User: The target is a phage tail protein: MSKNIRNLALATMSGFRHKTVDVPEWEGTTVVLREPSAEAWLRWQEIVKTGDDDTPLSVAERARRNLEADVELFIDVLCDTGMQPVFSADDREQVLAVYGPVHARLLRQSLELITDAEVIKKK

The starting binder is a nanobody, numbered sequentially along its chain: EVQLVESGGGLVQPGGSLTLSCAASGFTIGVYLMAWYRQAPGKKRELVAFILALGMKVYMDSVKGRFTISRDNAKNSVYLQMNSLRAEDTAVYYCAAMDLFDYDFSWGQGTLVTVSS

Here is the predicted structure of the unmutated complex.
């Protein structure tokens, strides 16, 4: 089988940190968690900068902003075992509506790929 | 607690270069999102660049190819190399740290960069 450097370089997972996890709450489904892309971080920062300036957010508004920011990263990092994204931006509202403890756990596991796990488990 | 101290600002001619530094204390930068923002007079504070714990760098379009963010974990410091400076780069530049789980920003006091003849 011939090597194809072009295909390797253009693969979605090219150079990205990732890991395979089982999700007991989802009938033991196996997924791949990838570190967030640069594009996801740009969308994330557009959300988190809200309320940092002129008009402070209420507690509830900050909580919703933070949830929306989490969802932006989560939809980017969740892949199937074929390394394909499970979600797209079209799914944002549906994911936001159901986002909960399992999704948050998976996002934290993705972020552990880019930090020292012991440091992010702060008290 | 968390402190960020910027330095390296000043007056520079168009086309010139400048290196900003941000020294962090009270925390280890290796697990935070570290960023540079800027605020020109009469404008909102805007992102310039950020760098993630393991080295991914993200730039806004207006500075791509001209600015480089970097960090030195041993010195607990972040840098912004600014090349090909333009008058519109004139601003107070702020170092920021964001906890990836709380989304709260910690800000430095800023360093003024003036690009003028």
């Amino acid at each position: 089988m011939s090597k194809n450097i072009r295909n390797l370089a253009l693969a979605t997972m090219s150079g990205f940190r990732h890991k395979t996890v089982d999700v007991p709450e989802w009938e033991g489904t196996t997924v791949v968690l990838r570190e967030p892309s640069a594009e996801a971080w740009l969308r994330w920062q557009e959300i988190v900068k809200t309320g940092d300036d002129d008009t402070p957010l209420s507690v509830a508004e900050r909580a919703r902003r933070n949830l929306e920011a989490d969802v932006e990263l989560f939809i980017d990092v969740l892949c199937d075992t074929g390394m394909q994204p499970v979600f797209s931006a079209d799914d944002r509202e549906q994911v936001l509506a159901v986002y909960g403890p399992v999704h948050a756990r998976l996002l934290r596991q993705s972020l552990e790929l880019i930090t020292d796990a012991e440091v992010i488990k702060k008290k | 607690e968390v402190q960020l101290v910027e330095s390296g600002g000043g007056l520079v001619q168009p086309g010139g270069s400048l290196t900003l530094s941000c020294a962090a204390s009270g925390f280890t930068i290796g697990v935070y999102l570290m960023a540079w923002y800027r605020q020109a007079p009469g404008k909102k504070r805007e992102l310039v660049a950020f760098i993630l714990a393991l080295g991914m760098k993200v730039y806004m379009d207006s500075v791509k190819g001209r600015f480089t963010i970097s960090r030195d974990n041993a010195k607990n410091s972040v840098y912004l190399q600014m090349n090909s400076l333009r008058a519109e780069d004139t601003a107070v530049y702020y170092c920021a740290a964001m906890d990836l789980f709380d989304y709260d920003f910690s800000w430095g006091q800023g360093t003024l960069v003036t690009v003028s003849s």

All structures and outcomes here are computed, not measured.

If I introduce M56W in the binder, does predicted binding go down?

Reply: Yes, it drops. M56, in CDR2, lies against the target's S37, A38 and W41. With tryptophan there, the model finds no reliable placement for the binder, perhaps because a rigid double ring fits poorly where methionine can bend. The starting design remains the incumbent, the best so far.

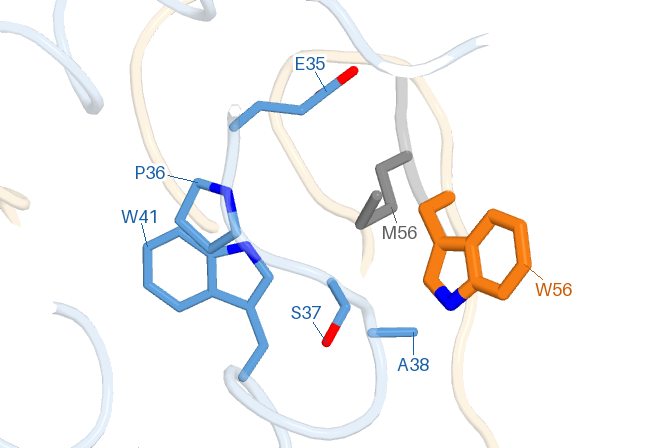
M56W is shown near target E35, P36, S37, A38 and W41, with the old side chain gray, the new one orange and target residues blue. Only one of the repeated predictions is pictured each time, with dashes for its possible hydrogen bonds; the description keeps to bonds found in a majority of the models.

User: Tell me plainly whether Y103N helps or harms binding.

Reply: It harms predicted binding badly. Y103, in CDR3, nestles among the target's helical residues W44, V48, N66, A69 and D70, and hydrogen-bonds to D70. Asparagine is probably too small to span that site, and no dependable complex emerges. The incumbent stays.

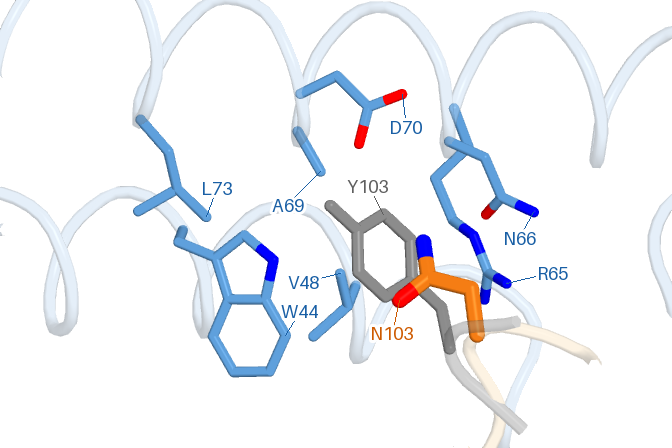
Y103N is overlaid on the earlier pose beside target W44, V48, N66 and D70.

User: Assume Y103E instead. Is binding predicted to drop?

Reply: Yes, sharply, so tyrosine stays. The variant cannot be docked with confidence. Glutamate removes the aromatic ring and could bring a negative charge near the target's D70, both plausible costs.

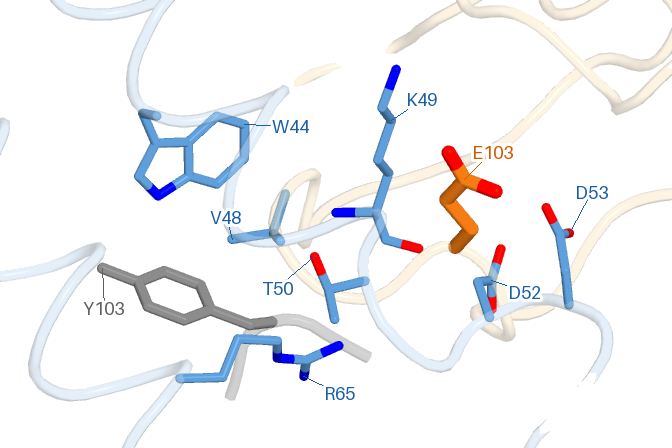
Y103E is overlaid on the earlier pose near target W44, V48, D52 and R65.

User: If I introduce G30S and V31P together, does predicted binding go down?

Reply: No, it goes up, and the pair enters the incumbent. In CDR1, position 30 has no lasting target contact before or after, while proline touches the target's V119 as valine did. Binder L33 loses target W41, and binder D104 loses its salt bridge to target R62, so contacts don't explain the gain. The loop may be stiffer, but neither replacement can be credited alone.

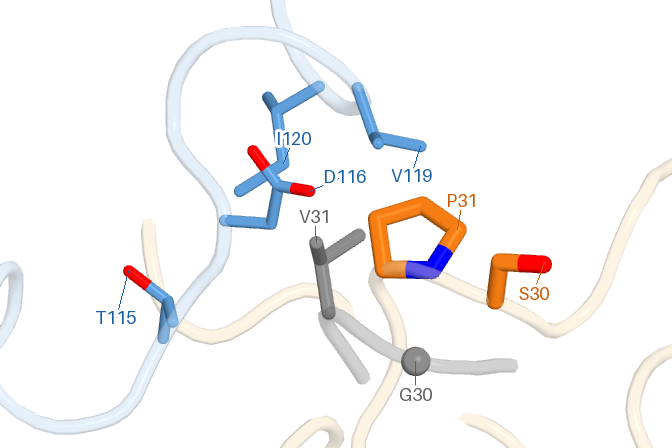
G30S and V31P are shown with target T115, D116, V119 and I120.

User: Does combining M56R with Y103W help or harm?

Reply: Neither, really, in the predictions. Arginine trades methionine's contacts with target A38 and W41 for contact with F16, a salt bridge to E35 and a hydrogen bond to P36's backbone. Tryptophan still touches target W44 and N66 and hydrogen-bonds to D70, but gives up V48, A69 and a hydrogen bond to W44 while reaching W41 and L73. Binder L33 and L100 also shift away from target W44. Both replacements may be tolerated, or one may offset the other. Neither is kept.

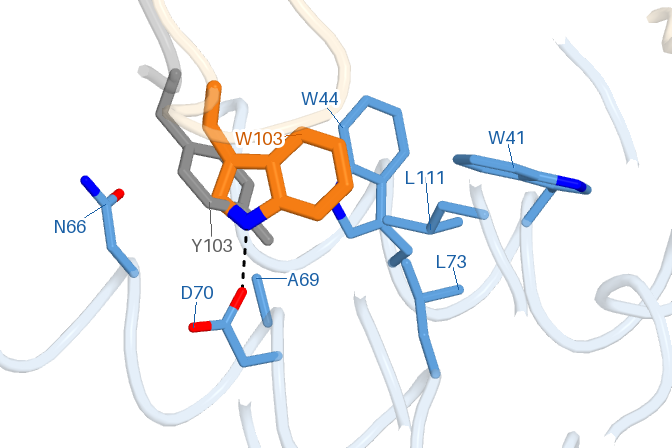
Y103W is shown among target W41, W44, N66, D70 and L73.

User: Assume Y103I is introduced. Is binding predicted to drop?

Reply: Yes, steeply, and the incumbent stands. No trustworthy binding mode appears. Isoleucine is hydrophobic, but it lacks tyrosine's broad ring and cannot reproduce its hydrogen bonds to target W44 and D70, which probably matters.

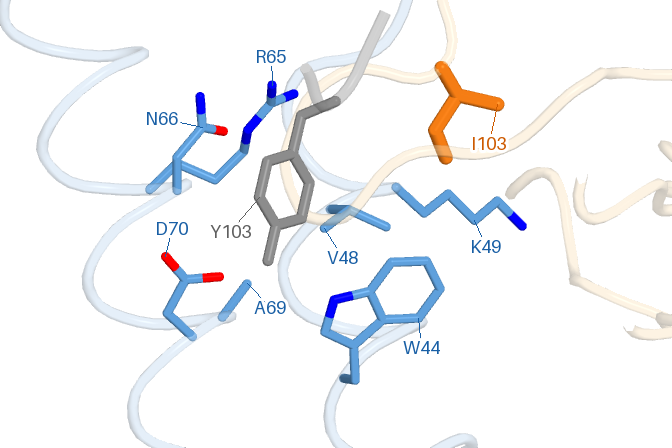
Y103I is overlaid on the earlier pose beside target W44, V48, N66 and D70.

User: So if I introduce V58I, does predicted binding go down?

Reply: No, it holds steady. This CDR2 valine touches the target's L42, and isoleucine's extra carbon extends that to A38 and W41 on the same helical face. Binder D99 also gains a salt bridge to target K123. The added contacts bring no clear benefit, so valine stays.

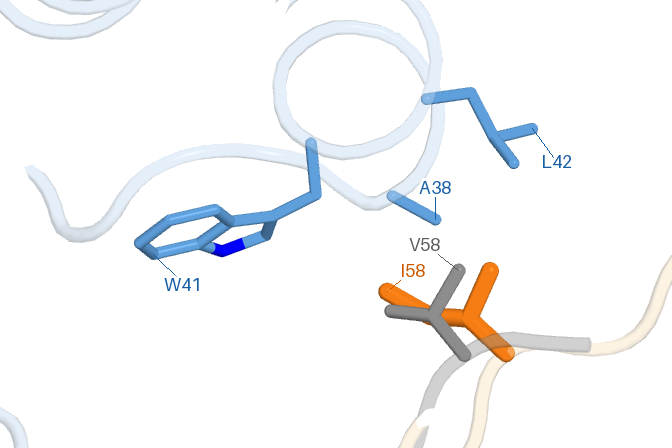
V58I is shown against target A38, W41 and L42.

User: Tell me plainly whether L52M helps or harms.

Reply: Neither, as modelled. L52, in CDR2, rests on the target's W41, and methionine keeps that contact while adding A38. Elsewhere, binder L33 moves from target W44 to W41, and binder Y103 gains a backbone hydrogen bond to target R65. However, binder L47 and F101 lose target Q45 and R108, and binder D104 nears the like-charged target D52. These shifts may cancel out. Leucine stays.

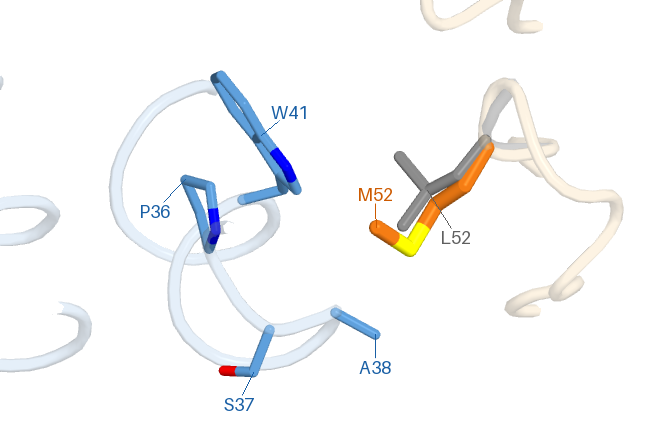
L52M is shown near target A38 and W41, with the old binder overlaid on the new pose.

User: Suppose the trial is L100G. Is binding predicted to drop?

Reply: Yes, heavily. L100, in CDR3, lies against the target's W41 and W44. Glycine leaves no side chain to cover those rings, which may be why the model cannot settle on a complex. The incumbent keeps leucine.

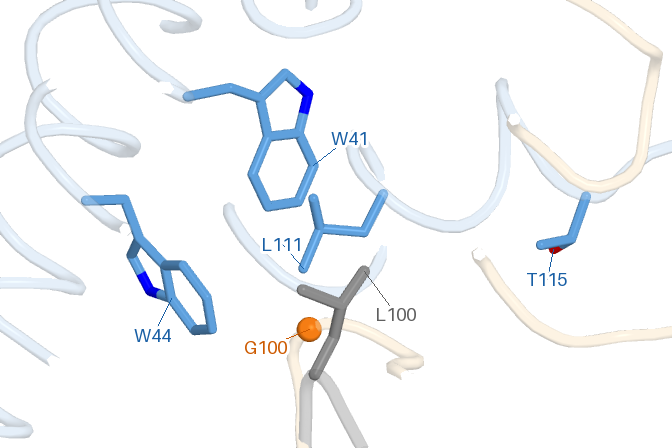
L100G is shown with target W41, W44, L111 and T115.

User: If I introduce A53P, does predicted binding go down?

Reply: No, it goes up, and P53 joins the incumbent. Both residues only graze the target's I114. Elsewhere, binder D99 and D104 gain salt bridges to target K123 and R62, while target W44 loses its contact with binder L100 and its hydrogen bond with binder Y103. Proline restricts the backbone, so it may help by shaping CDR2.

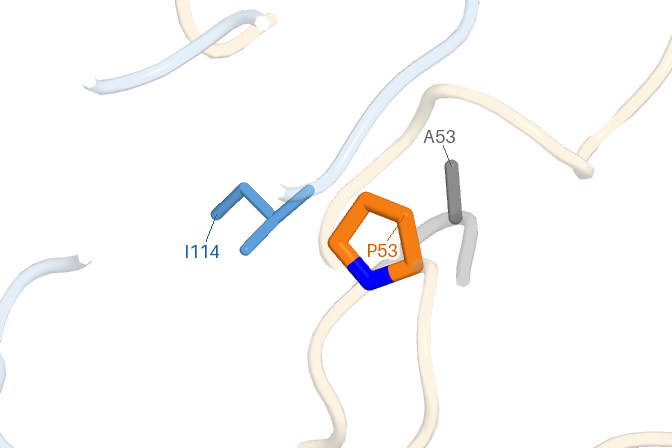
A53P is shown beside target I114.

User: Do Y103L and D104W together help or harm?

Reply: They harm predicted binding and are not kept. Leucine retains target W44 and N66 but loses V48, A69 and D70, including the hydrogen bond. Tryptophan gives up aspartate's salt bridge to target R62 and finds no consistent partner. Binder D99 also loses target K123, though binder Y37 gains a hydrogen bond to target Q45. Either replacement, or both, could be responsible.

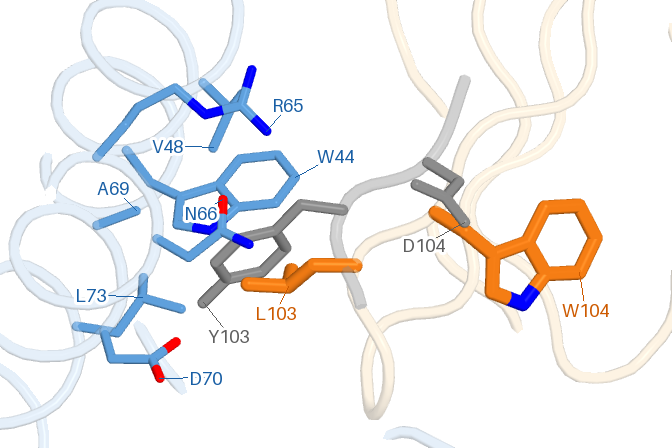
Y103L and D104W are shown near target W44, V48, N66 and D70.

User: Assume Y103I on the present incumbent. Is binding predicted to drop?

Reply: Yes, it is predicted to drop. This time a complex can be modelled: isoleucine touches target W44, V48 and N66 but misses A69 and D70. Binder Y37 gains a hydrogen bond to target Q45, apparently too little to make up for tyrosine's reach and polar tip. Y103 stays.

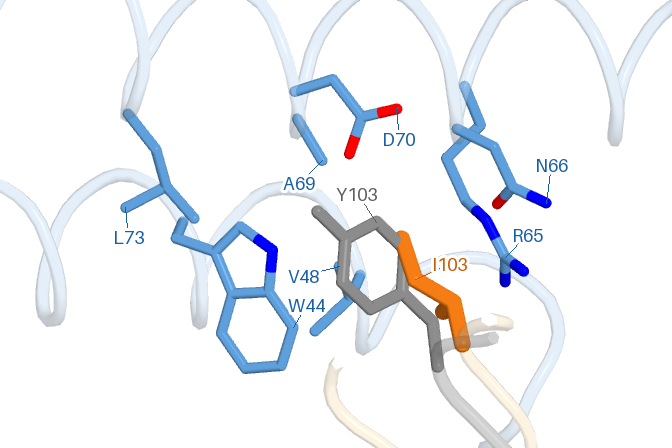
Y103I is shown among target W44, V48, N66, A69 and D70.

User: If I introduce M98I, does predicted binding go down?

Reply: No, it rises, and I98 is carried forward. Either residue at this CDR3 position leans on the target's W44, and binder D102 now makes a backbone hydrogen bond to target N66. Branched, less flexible isoleucine may steady the loop, though its own contact doesn't explain the gain.

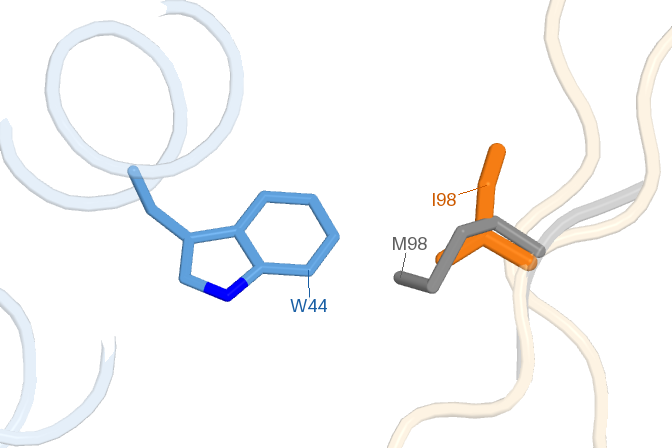
M98I is shown against target W44.

User: Tell me plainly whether F50Y with P53Y helps or harms.

Reply: It harms predicted binding severely, leaving the incumbent unchanged. In CDR2, F50 sits against target W41 and Q45, and P53 brushes I114 and T115. The variant has no convincing docked arrangement. A buried hydroxyl at 50 or a bulky ring replacing proline could be the cause, but this trial cannot separate them.

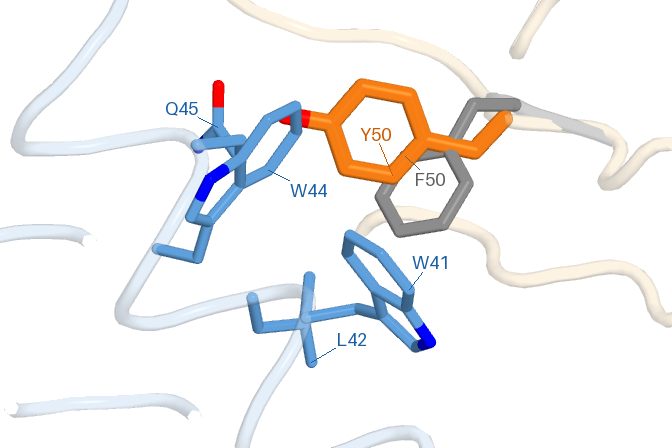
F50Y is overlaid on the earlier pose near target W41, L42, W44 and Q45.

User: Assume Y103F is introduced. Is binding predicted to drop?

Reply: Yes, it falls, so tyrosine stays. Phenylalanine touches the same target residues but lacks the hydroxyl that bonds to D70. Binder L52 also loses target I114, and binder D102 loses its backbone bond to target N66. With the ring's contacts preserved, the result suggests that the hydroxyl itself matters.

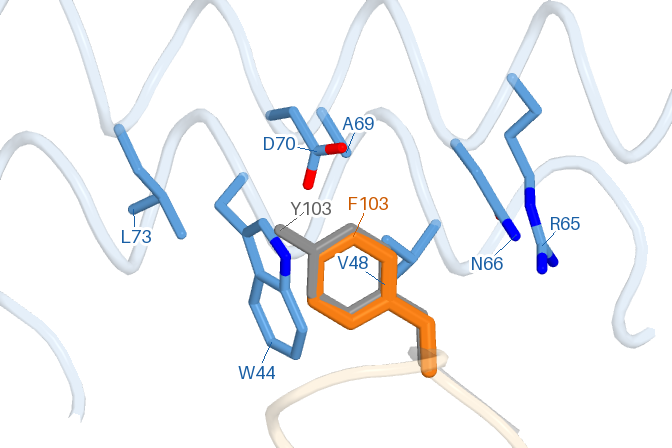
Y103F is shown among target W44, V48, N66, A69 and D70.

User: So if I introduce D102T, does predicted binding go down?

Reply: No, it goes up, making this the incumbent. In CDR3, threonine only skims the target's N66, where aspartate made a backbone hydrogen bond. The new contacts are elsewhere: binder S30 meets target I120, and binder L54 touches target K123 and forms a backbone hydrogen bond to it. Removing the charge may let the binder settle differently, so the benefit looks indirect.

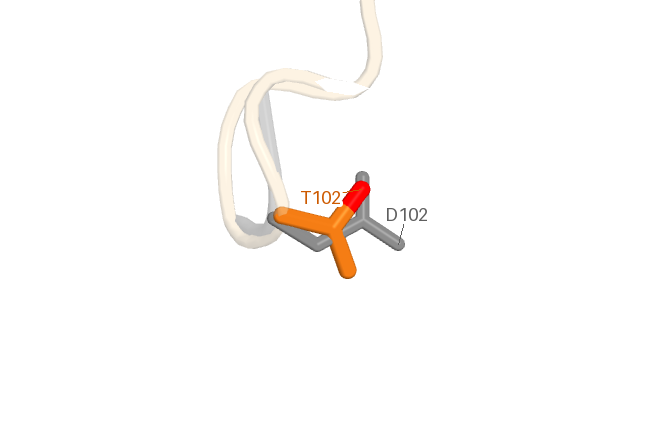
D102T is shown with no target residue close enough to draw.

User: Does L52Y help or harm?

Reply: It harms predicted binding greatly. Tyrosine keeps leucine's contact with target W41, adds I114, and hydrogen-bonds to W41 and the backbone of P36. But binder S30 loses target I120, and binder L54 loses target V119 and its backbone bond to K123. The rigid ring may displace neighbouring loops at a position where flexible methionine is tolerated. Leucine stays.

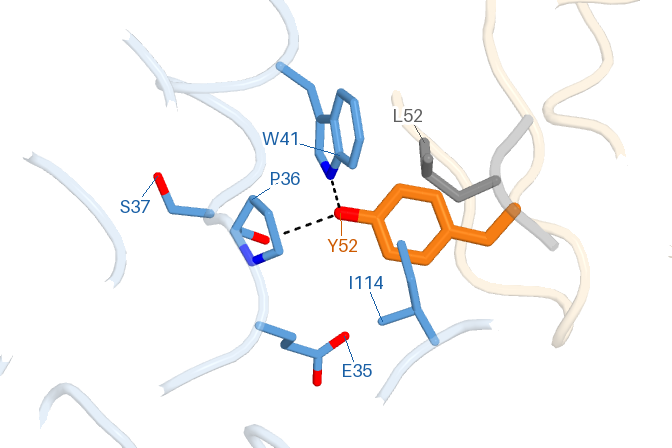
L52Y is shown with target E35, P36, S37, W41 and I114.

User: Assume S30V is introduced. Is binding predicted to drop?

Reply: No, it is predicted to stay level. Serine and valine both touch the target's I120 from CDR1, and the more hydrophobic side chain gains no further partner. The incumbent keeps serine.

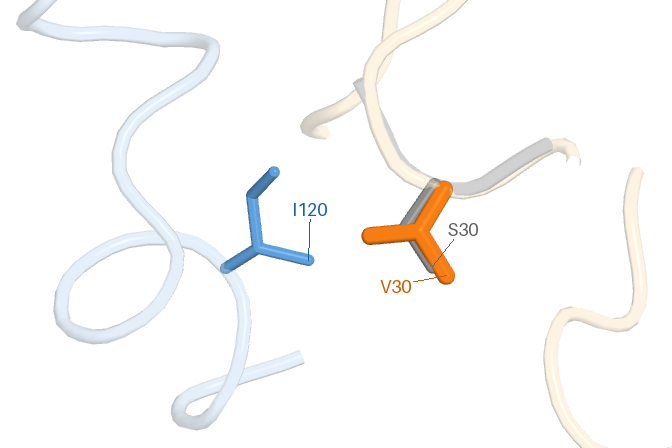
S30V is shown beside target I120.

User: If I introduce S30T, does predicted binding go down?

Reply: No, it holds steady, and serine stays. Threonine keeps a hydroxyl, adds a methyl group and meets the same target I120. The position seems to accept small side chains, polar or not.

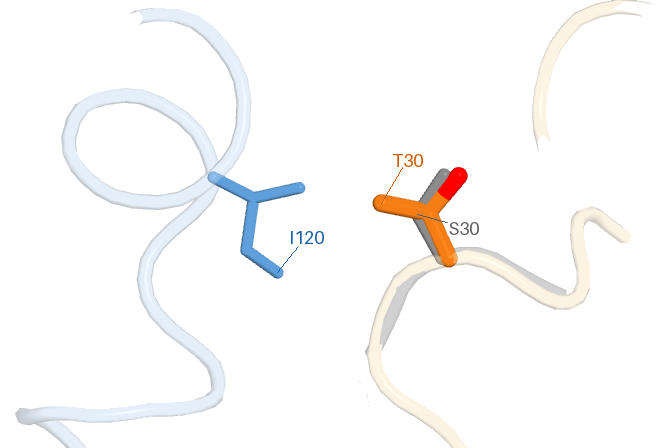
S30T is shown beside target I120.

User: Which design ranks best overall, and what does this target want?

Reply: The best carries G30S, V31P, A53P, M98I and D102T, and is predicted to bind far better than the start, with a confidently modelled interface. Its sequence is: EVQLVESGGGLVQPGGSLTLSCAASGFTISPYLMAWYRQAPGKKRELVAFILPLGMKVYMDSVKGRFTISRDNAKNSVYLQMNSLRAEDTAVYYCAAIDLFTYDFSWGQGTLVTVSS

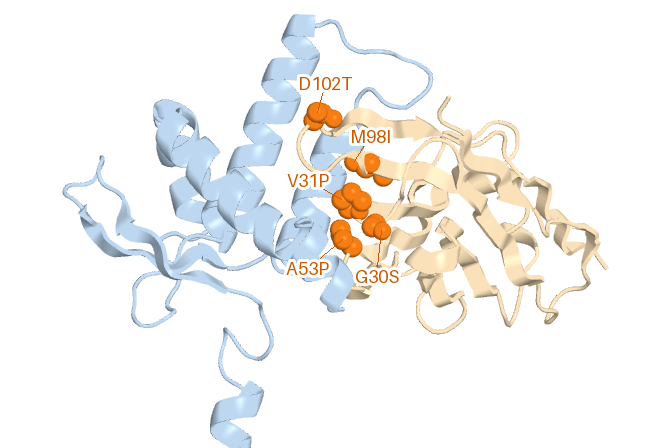
The whole final complex is shown with the target pale blue, the binder pale orange and side chains that differ from the start as orange spheres.

The predictions favor hydrophobic cover for the target's W41 and W44, supplied by binder L33, F50, L52, I98 and L100. At binder position 103 they favor an aromatic ring that can also donate a hydrogen bond to target D70. Tyrosine is the best supported choice, since tryptophan is tested only alongside M56R.

Around that core, binder M56 and V58 meet target A38, binder L54 lies against target R17, I114, V119, I120 and K123, and binder F101 covers target R108, L111 and T115. Binder F105 touches target V48 and D52, and the binder's acidic D104 pairs with target R62. The predictions also favor binder P53, T102 and the S30 and P31 pair, possibly through loop shape, with room for other small residues at 30.

They argue against stripping the side chain from binder position 100, removing the ring or hydrogen-bond donor at 103, and adding bulk through L52Y, M56W or F50Y with P53Y. Extra contacts at the replaced residue do not by themselves improve predicted binding.